Client: How does a nanobody grip a surface where greasy leucine and isoleucine side chains lie among charged glutamates and lysines? That is the problem at this site on a Schlafen AlbA-2 domain-containing protein.

The target sequence is: MDQKQLLEIIEEGESEGAEFKKSTAQLEKGLRAICAFLNHKGGAVYFGIDNKTLVGQQVSDPTLRSISQKVRQKIKPEITPEITVHGDGREKIIKVAGF

The starting nanobody is: QVQLVESGGGLVQAGGSLRLSCAASGRTSSIFAMGWFRQAQGKEREFVATIKIVKDKTYYTNSVKGRFTISRDDATNTVYLQMNSLKPEDTAIYYCAAQRRAIPSTTFNEDDFDYWGQGTQVTVSS

Structure prediction before any mutation:
Amino acid sequence: MDQKQLLEIIEEGESEGAEFKKSTAQLEKGLRAICAFLNHKGGAVYFGIDNKTLVGQQVSDPTLRSISQKVRQKIKPEITPEITVHGDGREKIIKVAGF
Amino acid sequence: QVQLVESGGGLVQAGGSLRLSCAASGRTSSIFAMGWFRQAQGKEREFVATIKIVKDKTYYTNSVKGRFTISRDDATNTVYLQMNSLKPEDTAIYYCAAQRRAIPSTTFNEDDFDYWGQGTQVTVSS
């Protein structure tokens, strides 16, 4: 996903397939959104977006692994989440998708 | 943090043309819109033109339609205002402004723009 596509997603806003969170500090709320998406057509939670602004979020391998572990642990039946990083510089986001 | 620097202002005779430029620097990859406002002496700052970055859609205040054209160069993060058929009532300080929040496309209030340049003077003599 390129930068223009990310901005378009933010501009379109939250939907039945997209939820925005400021950071992974809200991971538990994000997991509830993923559960709701799985009862529909699937979707994604984007960490690093606040009030329709791309604010960015810190990204590290430990952070990504922790997200993966929590998704598998807390979401039943177990899924393998798609976890991807988008953006550049100081304005990176983490996308967590489930189908 | 976004810094906006305007250039291209000056003195021009009525009927003439000027092209304003606004170079953006800093965290420019997450700008949703850039535009121009102007303030004449003794008046409130008013909307002139905006370009939405995602779809390149442009908007103008009625008094400049057909005379002013806003455009953008993605490669240089620069927005231009081509001002043709200038009139004395176009005399003002012109400010570049940028939105870093996704705002509904029909709203062009000053409060919806997060970053502002220092302004460039445009003076149109009769």
């Amino acid at each position: 996903m390129d930068q223009k596509q990310l901005l378009e997603i933010i501009e379109e806003g939250e939907s039945e397939g997209a939820e925005f969170k400021k950071s992974t500090a809200q991971l538990e709320k994000g997991l509830r959104a993923i559960c709701a998406f799985l009862n529909h057509k699937g979707g994604a939670v984007y960490f690093g977006i606040d009030n329709k602004t791309l604010v960015g979020q810190q990204v590290s391998d430990p952070t990504l692994r922790s997200i993966s572990q929590k998704v598998r642990q807390k979401i039943k039946p177990e899924i393998t989440p798609e976890i991807t990083v988008h953006g550049d510089g100081r304005e990176k986001i983490i996308k967590v998708a489930g189908f | 943090q976004v810094q906006l620097v305007e250039s291209g202002g000056g003195l021009v005779q009525a009927g003439g043309s000027l092209r304003l430029s606004c170079a953006a620097s800093g965290r420019t990859s997450s700008i949703f819109a850039m535009g121009w406002f102007r303030q004449a002496q003794g008046k409130e700052r008013e909307f002139v033109a905006t370009i939405k970055i995602v779809k390149d859609k442009t908007y103008y205040t009625n008094s400049v339609k057909g005379r002013f054209t806003i455009s953008r160069d993605d490669a240089t993060n620069t927005v231009y205002l081509q001002m043709n058929s200038l009139k004395p009532e176009d005399t003002a300080i012109y400010y570049c402004a940028a939105q870093r929040r996704a705002i509904p496309s029909t709203t062009f209030n000053e409060d919806d723009f997060d970053y502002w340049g220092q302004g460039t003077q445009v003076t149109v003599s009769s």

Consultant: It has to cover the nonpolar surface without stranding charges away from water or a partner. The site spans a helix, including target Leu7 and Ile10, and loops carrying target Leu54 and Glu91. Numbering runs sequentially along each chain, not by an antibody scheme. All structures and binding effects here are computed, and only experiments could confirm them.

Client: What does mutating serine 30 to glycine in CDR1 do?

Consultant: Predicted affinity rises, and this variant becomes the baseline. Ser30 rests against target Leu54 and hydrogen-bonds to target Glu91, whereas Gly30 bonds to that glutamate through its backbone. Glycine's flexibility may make this approach easier.

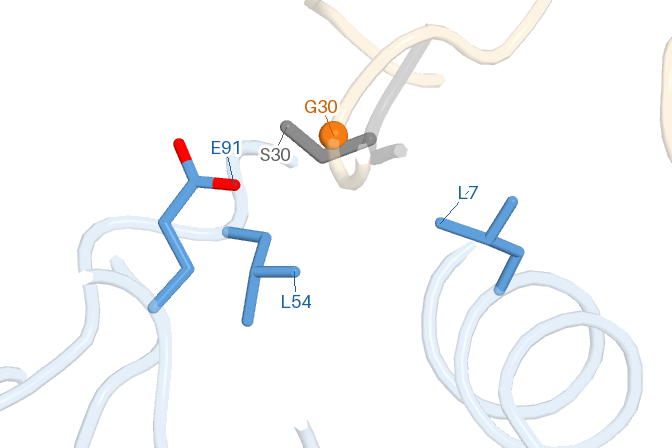
Serine 30 (gray) to glycine (orange), with target Leu7, Leu54 and Glu91 in blue. Dashes in these pictures mark polar contacts in a single prediction; the text counts only contacts that most of the models share.

Client: And isoleucine 53 to aspartate in CDR2?

Consultant: It is expected to hurt badly. Ile53 lies against target Leu7, while the aspartate variant has no reliably predicted binding position. Burying a charge against leucine is probably too costly.

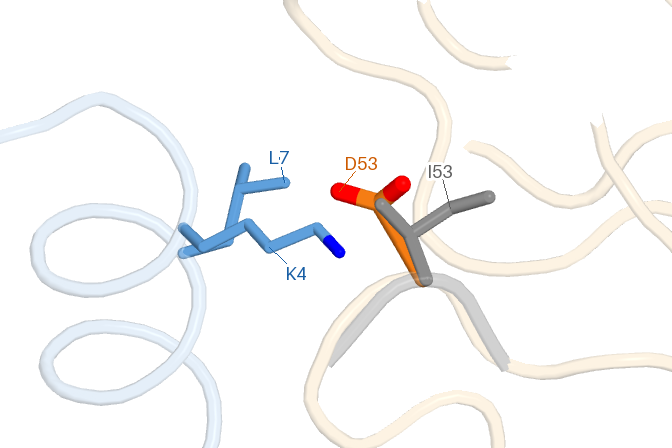
Isoleucine 53 to aspartate, laid onto the earlier pose, with target Lys4 and Leu7.

Client: What about aspartate 56 to glutamate, also in CDR2?

Consultant: Predicted affinity is essentially unchanged, so Asp56 stays. Either acid forms a salt bridge with target Lys4, and the extra length seems immaterial.

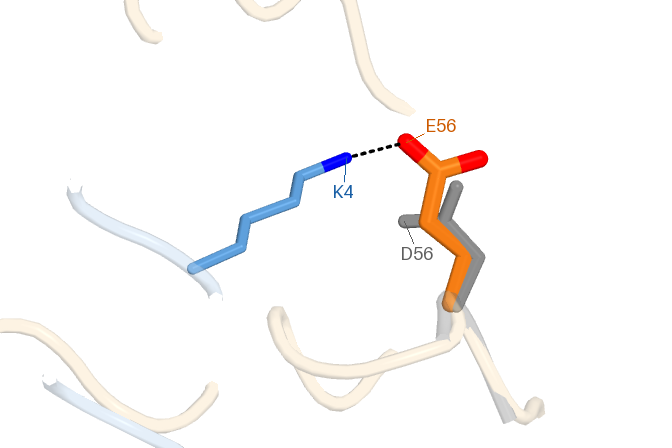
Aspartate 56 to glutamate, beside target Lys4.

Client: And aspartate 56 to glycine?

Consultant: Predicted binding again holds about level, and the baseline stands. Glycine gives up the bridge to target Lys4 and keeps no stable contact, suggesting that this bridge adds little.

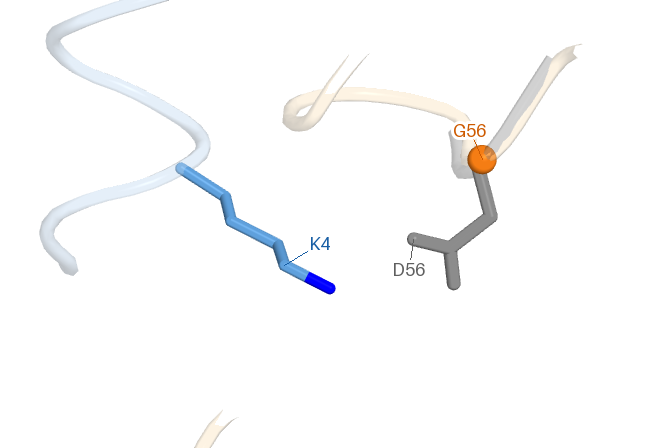
Aspartate 56 to glycine, beside target Lys4.

Client: How does phenylalanine 32 to asparagine in CDR1 fare?

Consultant: This variant is predicted to bind far more weakly. The ring covers target Leu7, Ile10 and Glu11, and with asparagine the nanobody cannot be placed confidently. A small polar amide is probably a poor cover for this largely nonpolar patch.

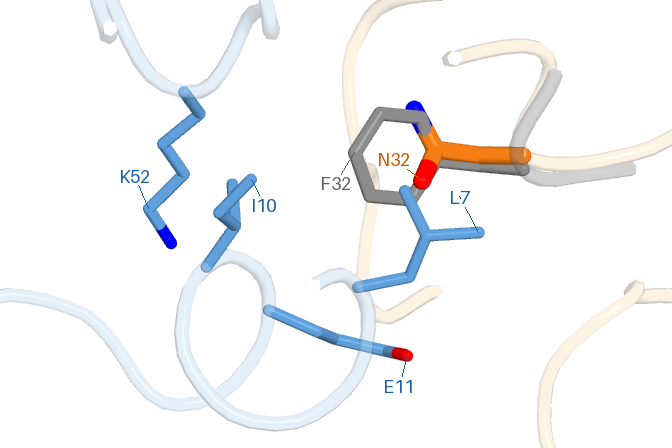
Phenylalanine 32 to asparagine, with target Leu7, Ile10 and Glu11.

Client: In CDR3, what about arginine 100 to proline?

Consultant: Predicted affinity falls. Arg100 hydrogen-bonds to the backbone of target Leu54 and forms a salt bridge with target Glu91. Proline's side chain can do neither and only grazes target Thr53.

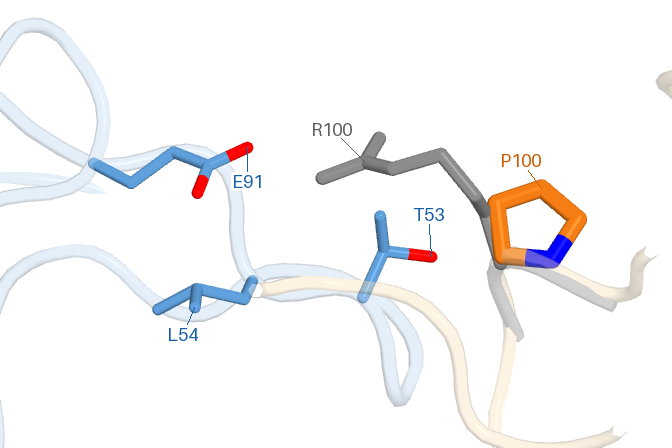
Arginine 100 to proline, with target Thr53, Leu54 and Glu91.

Client: And arginine 27 to tryptophan in CDR1?

Consultant: It is expected to help, and Trp27 joins Gly30 in the baseline. Arg27 bonds to the target's Val55 backbone and pairs with its Glu91; tryptophan instead lies against target Arg90 and Glu91. Binder Thr28 and Ser29 gain backbone hydrogen bonds to that glutamate, though binder Lys55 loses its salt bridge to target Glu8. The broad ring may seat CDR1 more snugly.

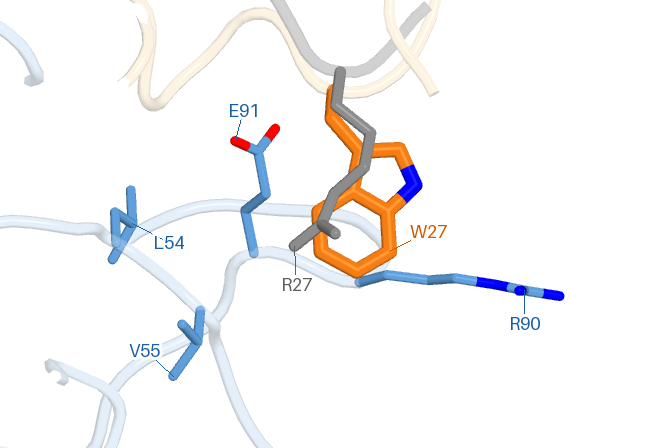
Arginine 27 to tryptophan, with target Val55, Arg90 and Glu91.

Client: What does alanine 102 to leucine do in CDR3?

Consultant: Predicted affinity falls. Both residues touch target Glu11 and Lys52 and bond backbone to backbone with the lysine. Elsewhere, binder Ser29 loses a hydrogen bond to target Asp88, but the local contacts don't explain the drop.

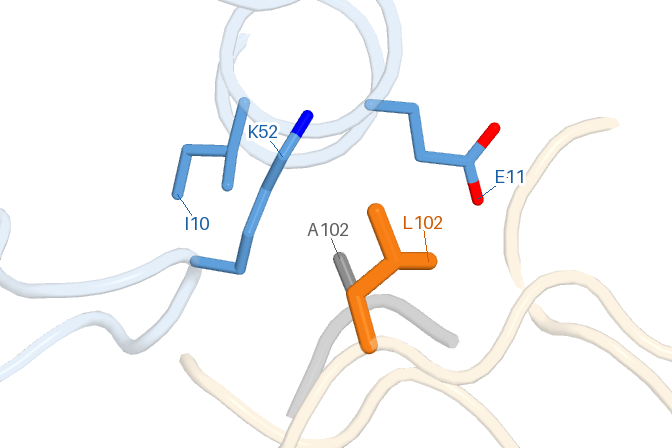
Alanine 102 to leucine, with target Ile10, Glu11 and Lys52.

Client: How about threonine 28 to arginine in CDR1?

Consultant: It is expected to hurt greatly. Thr28's backbone bonds to target Gln3 and Glu91 give way to a salt bridge with target Asp88. Binder Trp27 also leaves target Arg90 and Glu91, and binder Ser29 loses its backbone bond to target Gln3. The new charge pair seems to come at the expense of the loop's fit.

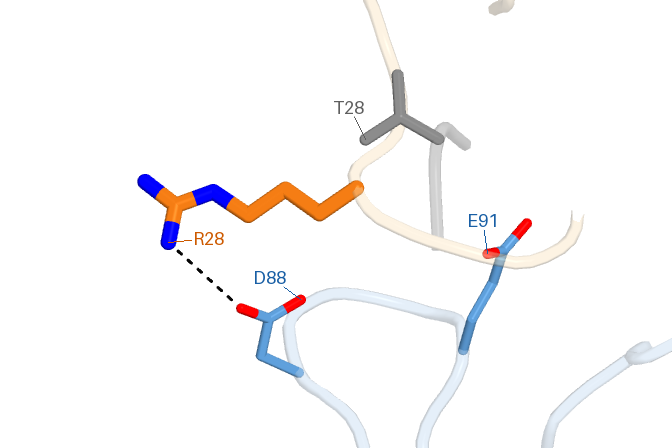
Threonine 28 to arginine, with target Asp88 and Glu91.

Client: And isoleucine 31 to valine, in the same loop?

Consultant: Predicted affinity hardly moves, so Ile31 remains. Both side chains only skim target Gln3 and Leu7. The bond from binder Ser29 to target Asp88 disappears here too, which suggests it matters little.

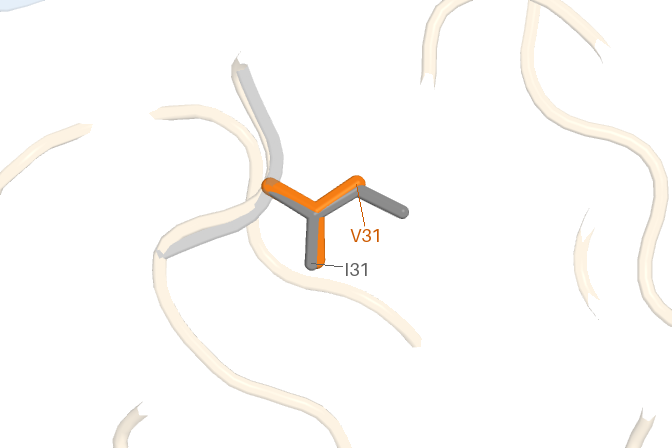
Isoleucine 31 to valine, with no target residue near enough to draw.

Client: What about arginine 100 to threonine?

Consultant: Predicted affinity falls steeply. Threonine merely brushes target Lys52, Thr53 and Leu54, replacing neither arginine's hydrogen bond nor its salt bridge. Binder Arg101 gains contact with target Lys52, but other losses include binder Gly30's bond to target Glu91 and binder Ile53's contact with target Lys4.

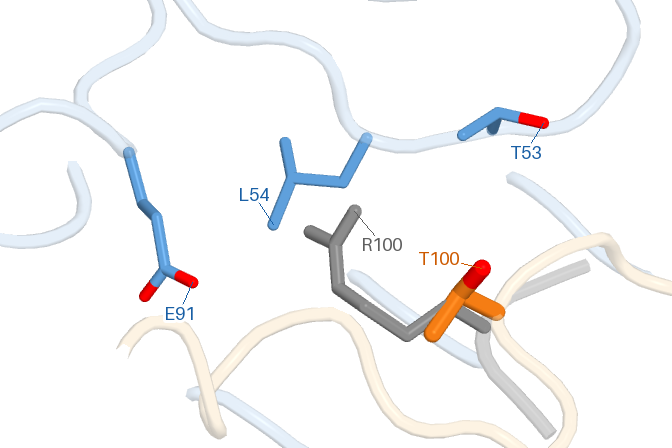
Arginine 100 to threonine, with target Thr53, Leu54 and Glu91.

Client: And phenylalanine 32 to isoleucine?

Consultant: The variant is predicted to bind much more weakly. Without the ring over target Leu7, Ile10 and Glu11, no dependable arrangement emerges. Being nonpolar is apparently not enough; size or flatness may matter too.

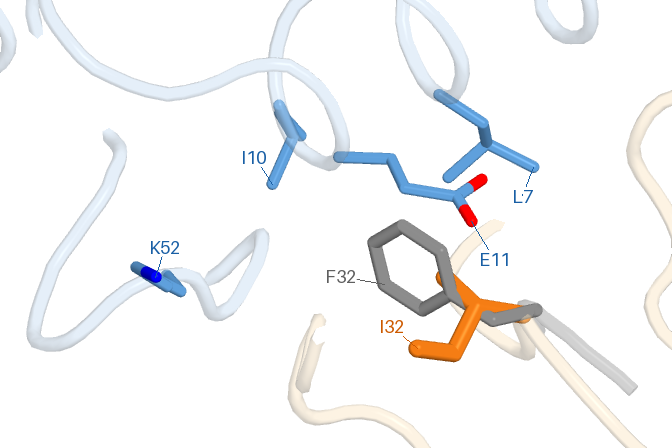
Phenylalanine 32 to isoleucine, with target Leu7, Ile10 and Glu11.

Client: How does tryptophan 27 to glutamine compare?

Consultant: It is expected to hurt. Glutamine still touches target Glu91 but no longer reaches target Arg90, and binder Thr28 and Ser29 lose contacts with the glutamate. That fits the idea that the large ring supports its neighbors.

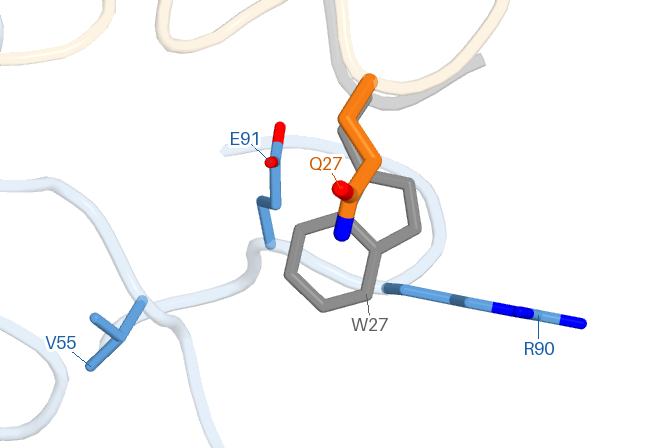
Tryptophan 27 to glutamine, with target Val55, Arg90 and Glu91.

Client: What of arginine 101 to asparagine in CDR3?

Consultant: Predicted affinity falls sharply. Arg101 only grazes target Lys52 and Thr53, while asparagine hydrogen-bonds to that threonine. Binder Ser29 gains contact with target Gln3, but it and Thr28 lose contacts with target Glu91. The effect may be indirect, since the contacts don't account for its size.

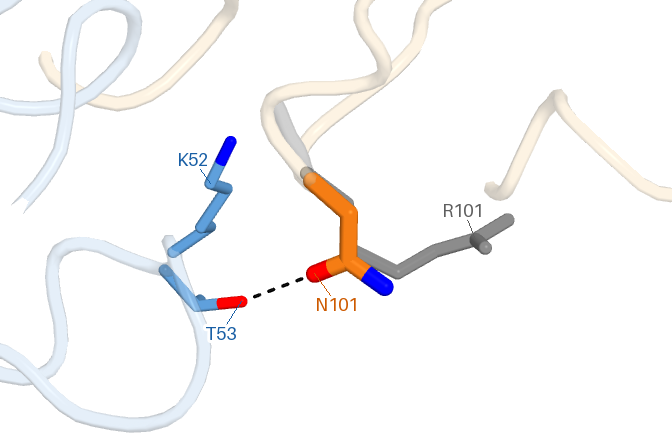
Arginine 101 to asparagine, with target Lys52 and Thr53.

Client: And phenylalanine 32 to threonine?

Consultant: It is expected to hurt severely. The ring's contacts with target Leu7, Ile10 and Glu11 give way to an uncertain placement. Like asparagine and isoleucine, threonine probably cannot fill the same space.

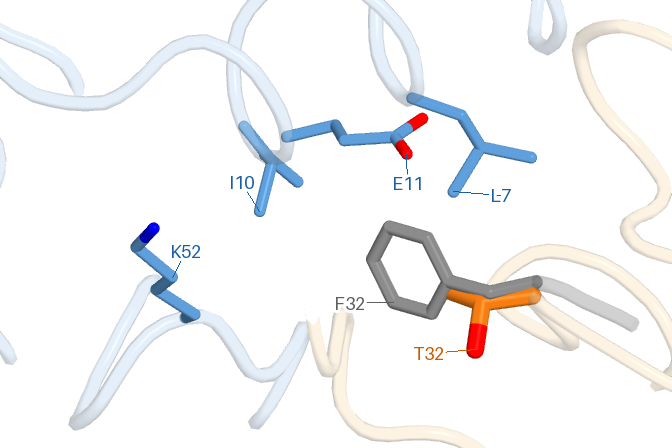
Phenylalanine 32 to threonine, with target Leu7, Ile10 and Glu11.

Client: What does lysine 55 to serine do in CDR2?

Consultant: This variant is predicted to bind more weakly. In the baseline, Lys55 only just reaches target Glu8. Serine makes no lasting contact, and binder Ile53 comes away from target Lys4 and Leu7. Lysine may help hold CDR2 against the helix.

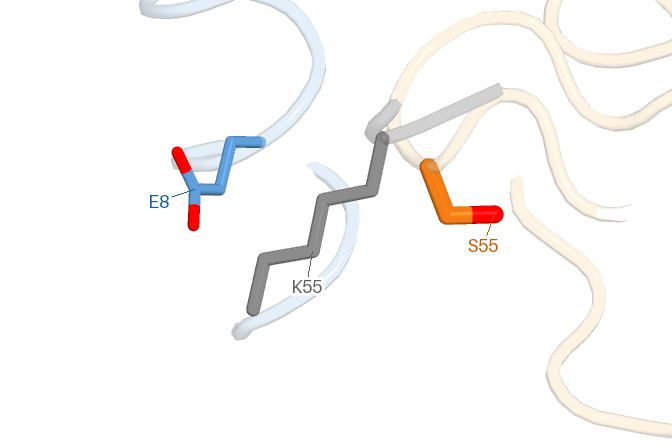
Lysine 55 to serine, beside target Glu8.

Client: How about arginine 100 to aspartate?

Consultant: Predicted affinity falls a long way. Arginine's links to target Leu54 and Glu91 go, and no trustworthy binding position remains. The acid probably repels that glutamate.

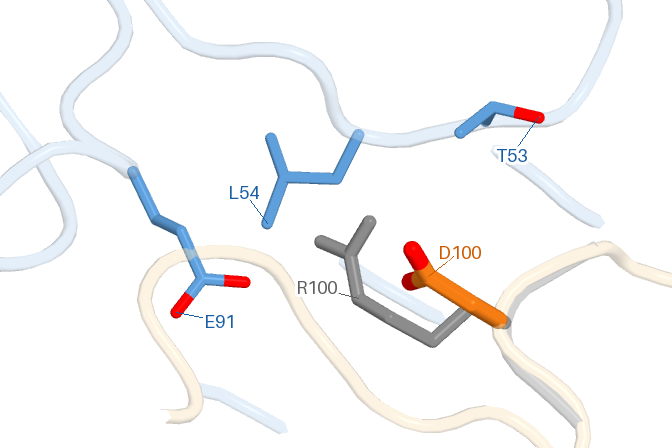
Arginine 100 to aspartate, laid onto the earlier pose, with target Thr53, Leu54 and Glu91.

Client: And arginine 100 to glutamine?

Consultant: It is expected to hurt greatly. Glutamine lightly touches target Lys52 and Thr53 without reproducing the bonds to target Leu54 and Glu91, and binder Ser29 loses contacts too. A neutral amide apparently cannot replace arginine's reach and charge.

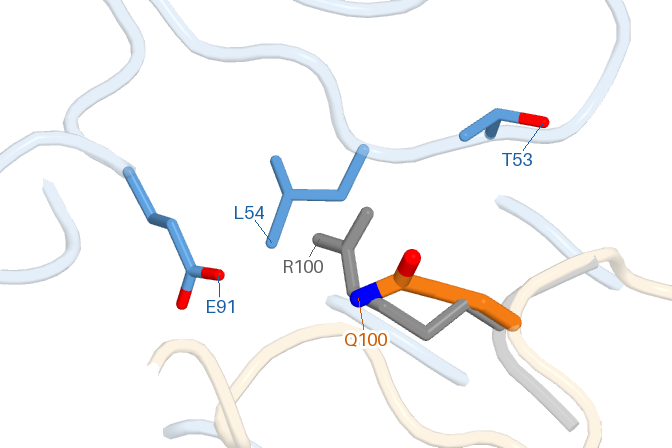
Arginine 100 to glutamine, with target Thr53, Leu54 and Glu91.

Client: What about serine 29 to tyrosine in CDR1?

Consultant: The variant is predicted to bind more tightly and becomes the baseline. Tyrosine keeps the backbone bonds to target Gln3 and Glu91, and trades serine's hydrogen bond with target Asp88 for one to the Gln3 backbone. It also spreads against target Gln3, Gly87, Asp88 and Glu91, and this wider coverage probably explains the gain.

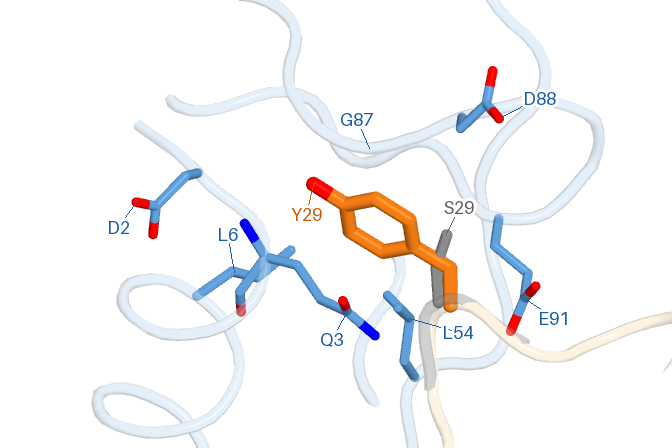
Serine 29 to tyrosine, with target Gln3, Gly87, Asp88 and Glu91.

Client: Which design comes out best overall?

Consultant: The one combining serine 30 to glycine, arginine 27 to tryptophan and serine 29 to tyrosine. It is predicted to bind far more tightly than the start, with a confidently modelled interface.

Its sequence is: QVQLVESGGGLVQAGGSLRLSCAASGWTYGIFAMGWFRQAQGKEREFVATIKIVKDKTYYTNSVKGRFTISRDDATNTVYLQMNSLKPEDTAIYYCAAQRRAIPSTTFNEDDFDYWGQGTQVTVSS

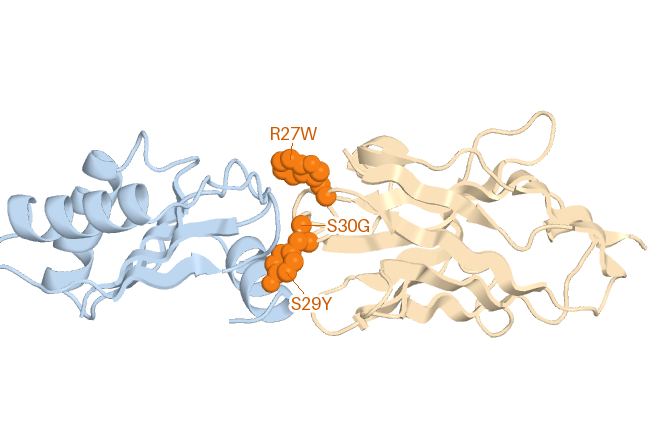
The final complex, with the target pale blue, the binder pale orange and side chains that differ from the start as orange spheres.

Client: So what does this target want from a binder?

Consultant: The predictions favor broad aromatics at binder positions 27 and 29 against the target loop around Glu91, with glycine at 30 and the backbone of 28 through 30 bonding to that glutamate. On the target helix, they favor binder Phe32 and a nonpolar residue such as Ile53 over target Leu7. In CDR3, they favor long, positive Arg100 linking target Leu54 and Glu91, and small Ala102. Binder Lys55 and Arg101 also look worth keeping, whereas positions 31 and 56 tolerate the substitutions tried.

They argue against shrinking the binder's rings at 27 or 32, placing acids at 53 or 100, and removing the charge at 100. They also warn against buying a new polar contact, as with Arg28 or Asn101, at the cost of CDR1's hold on target Glu91.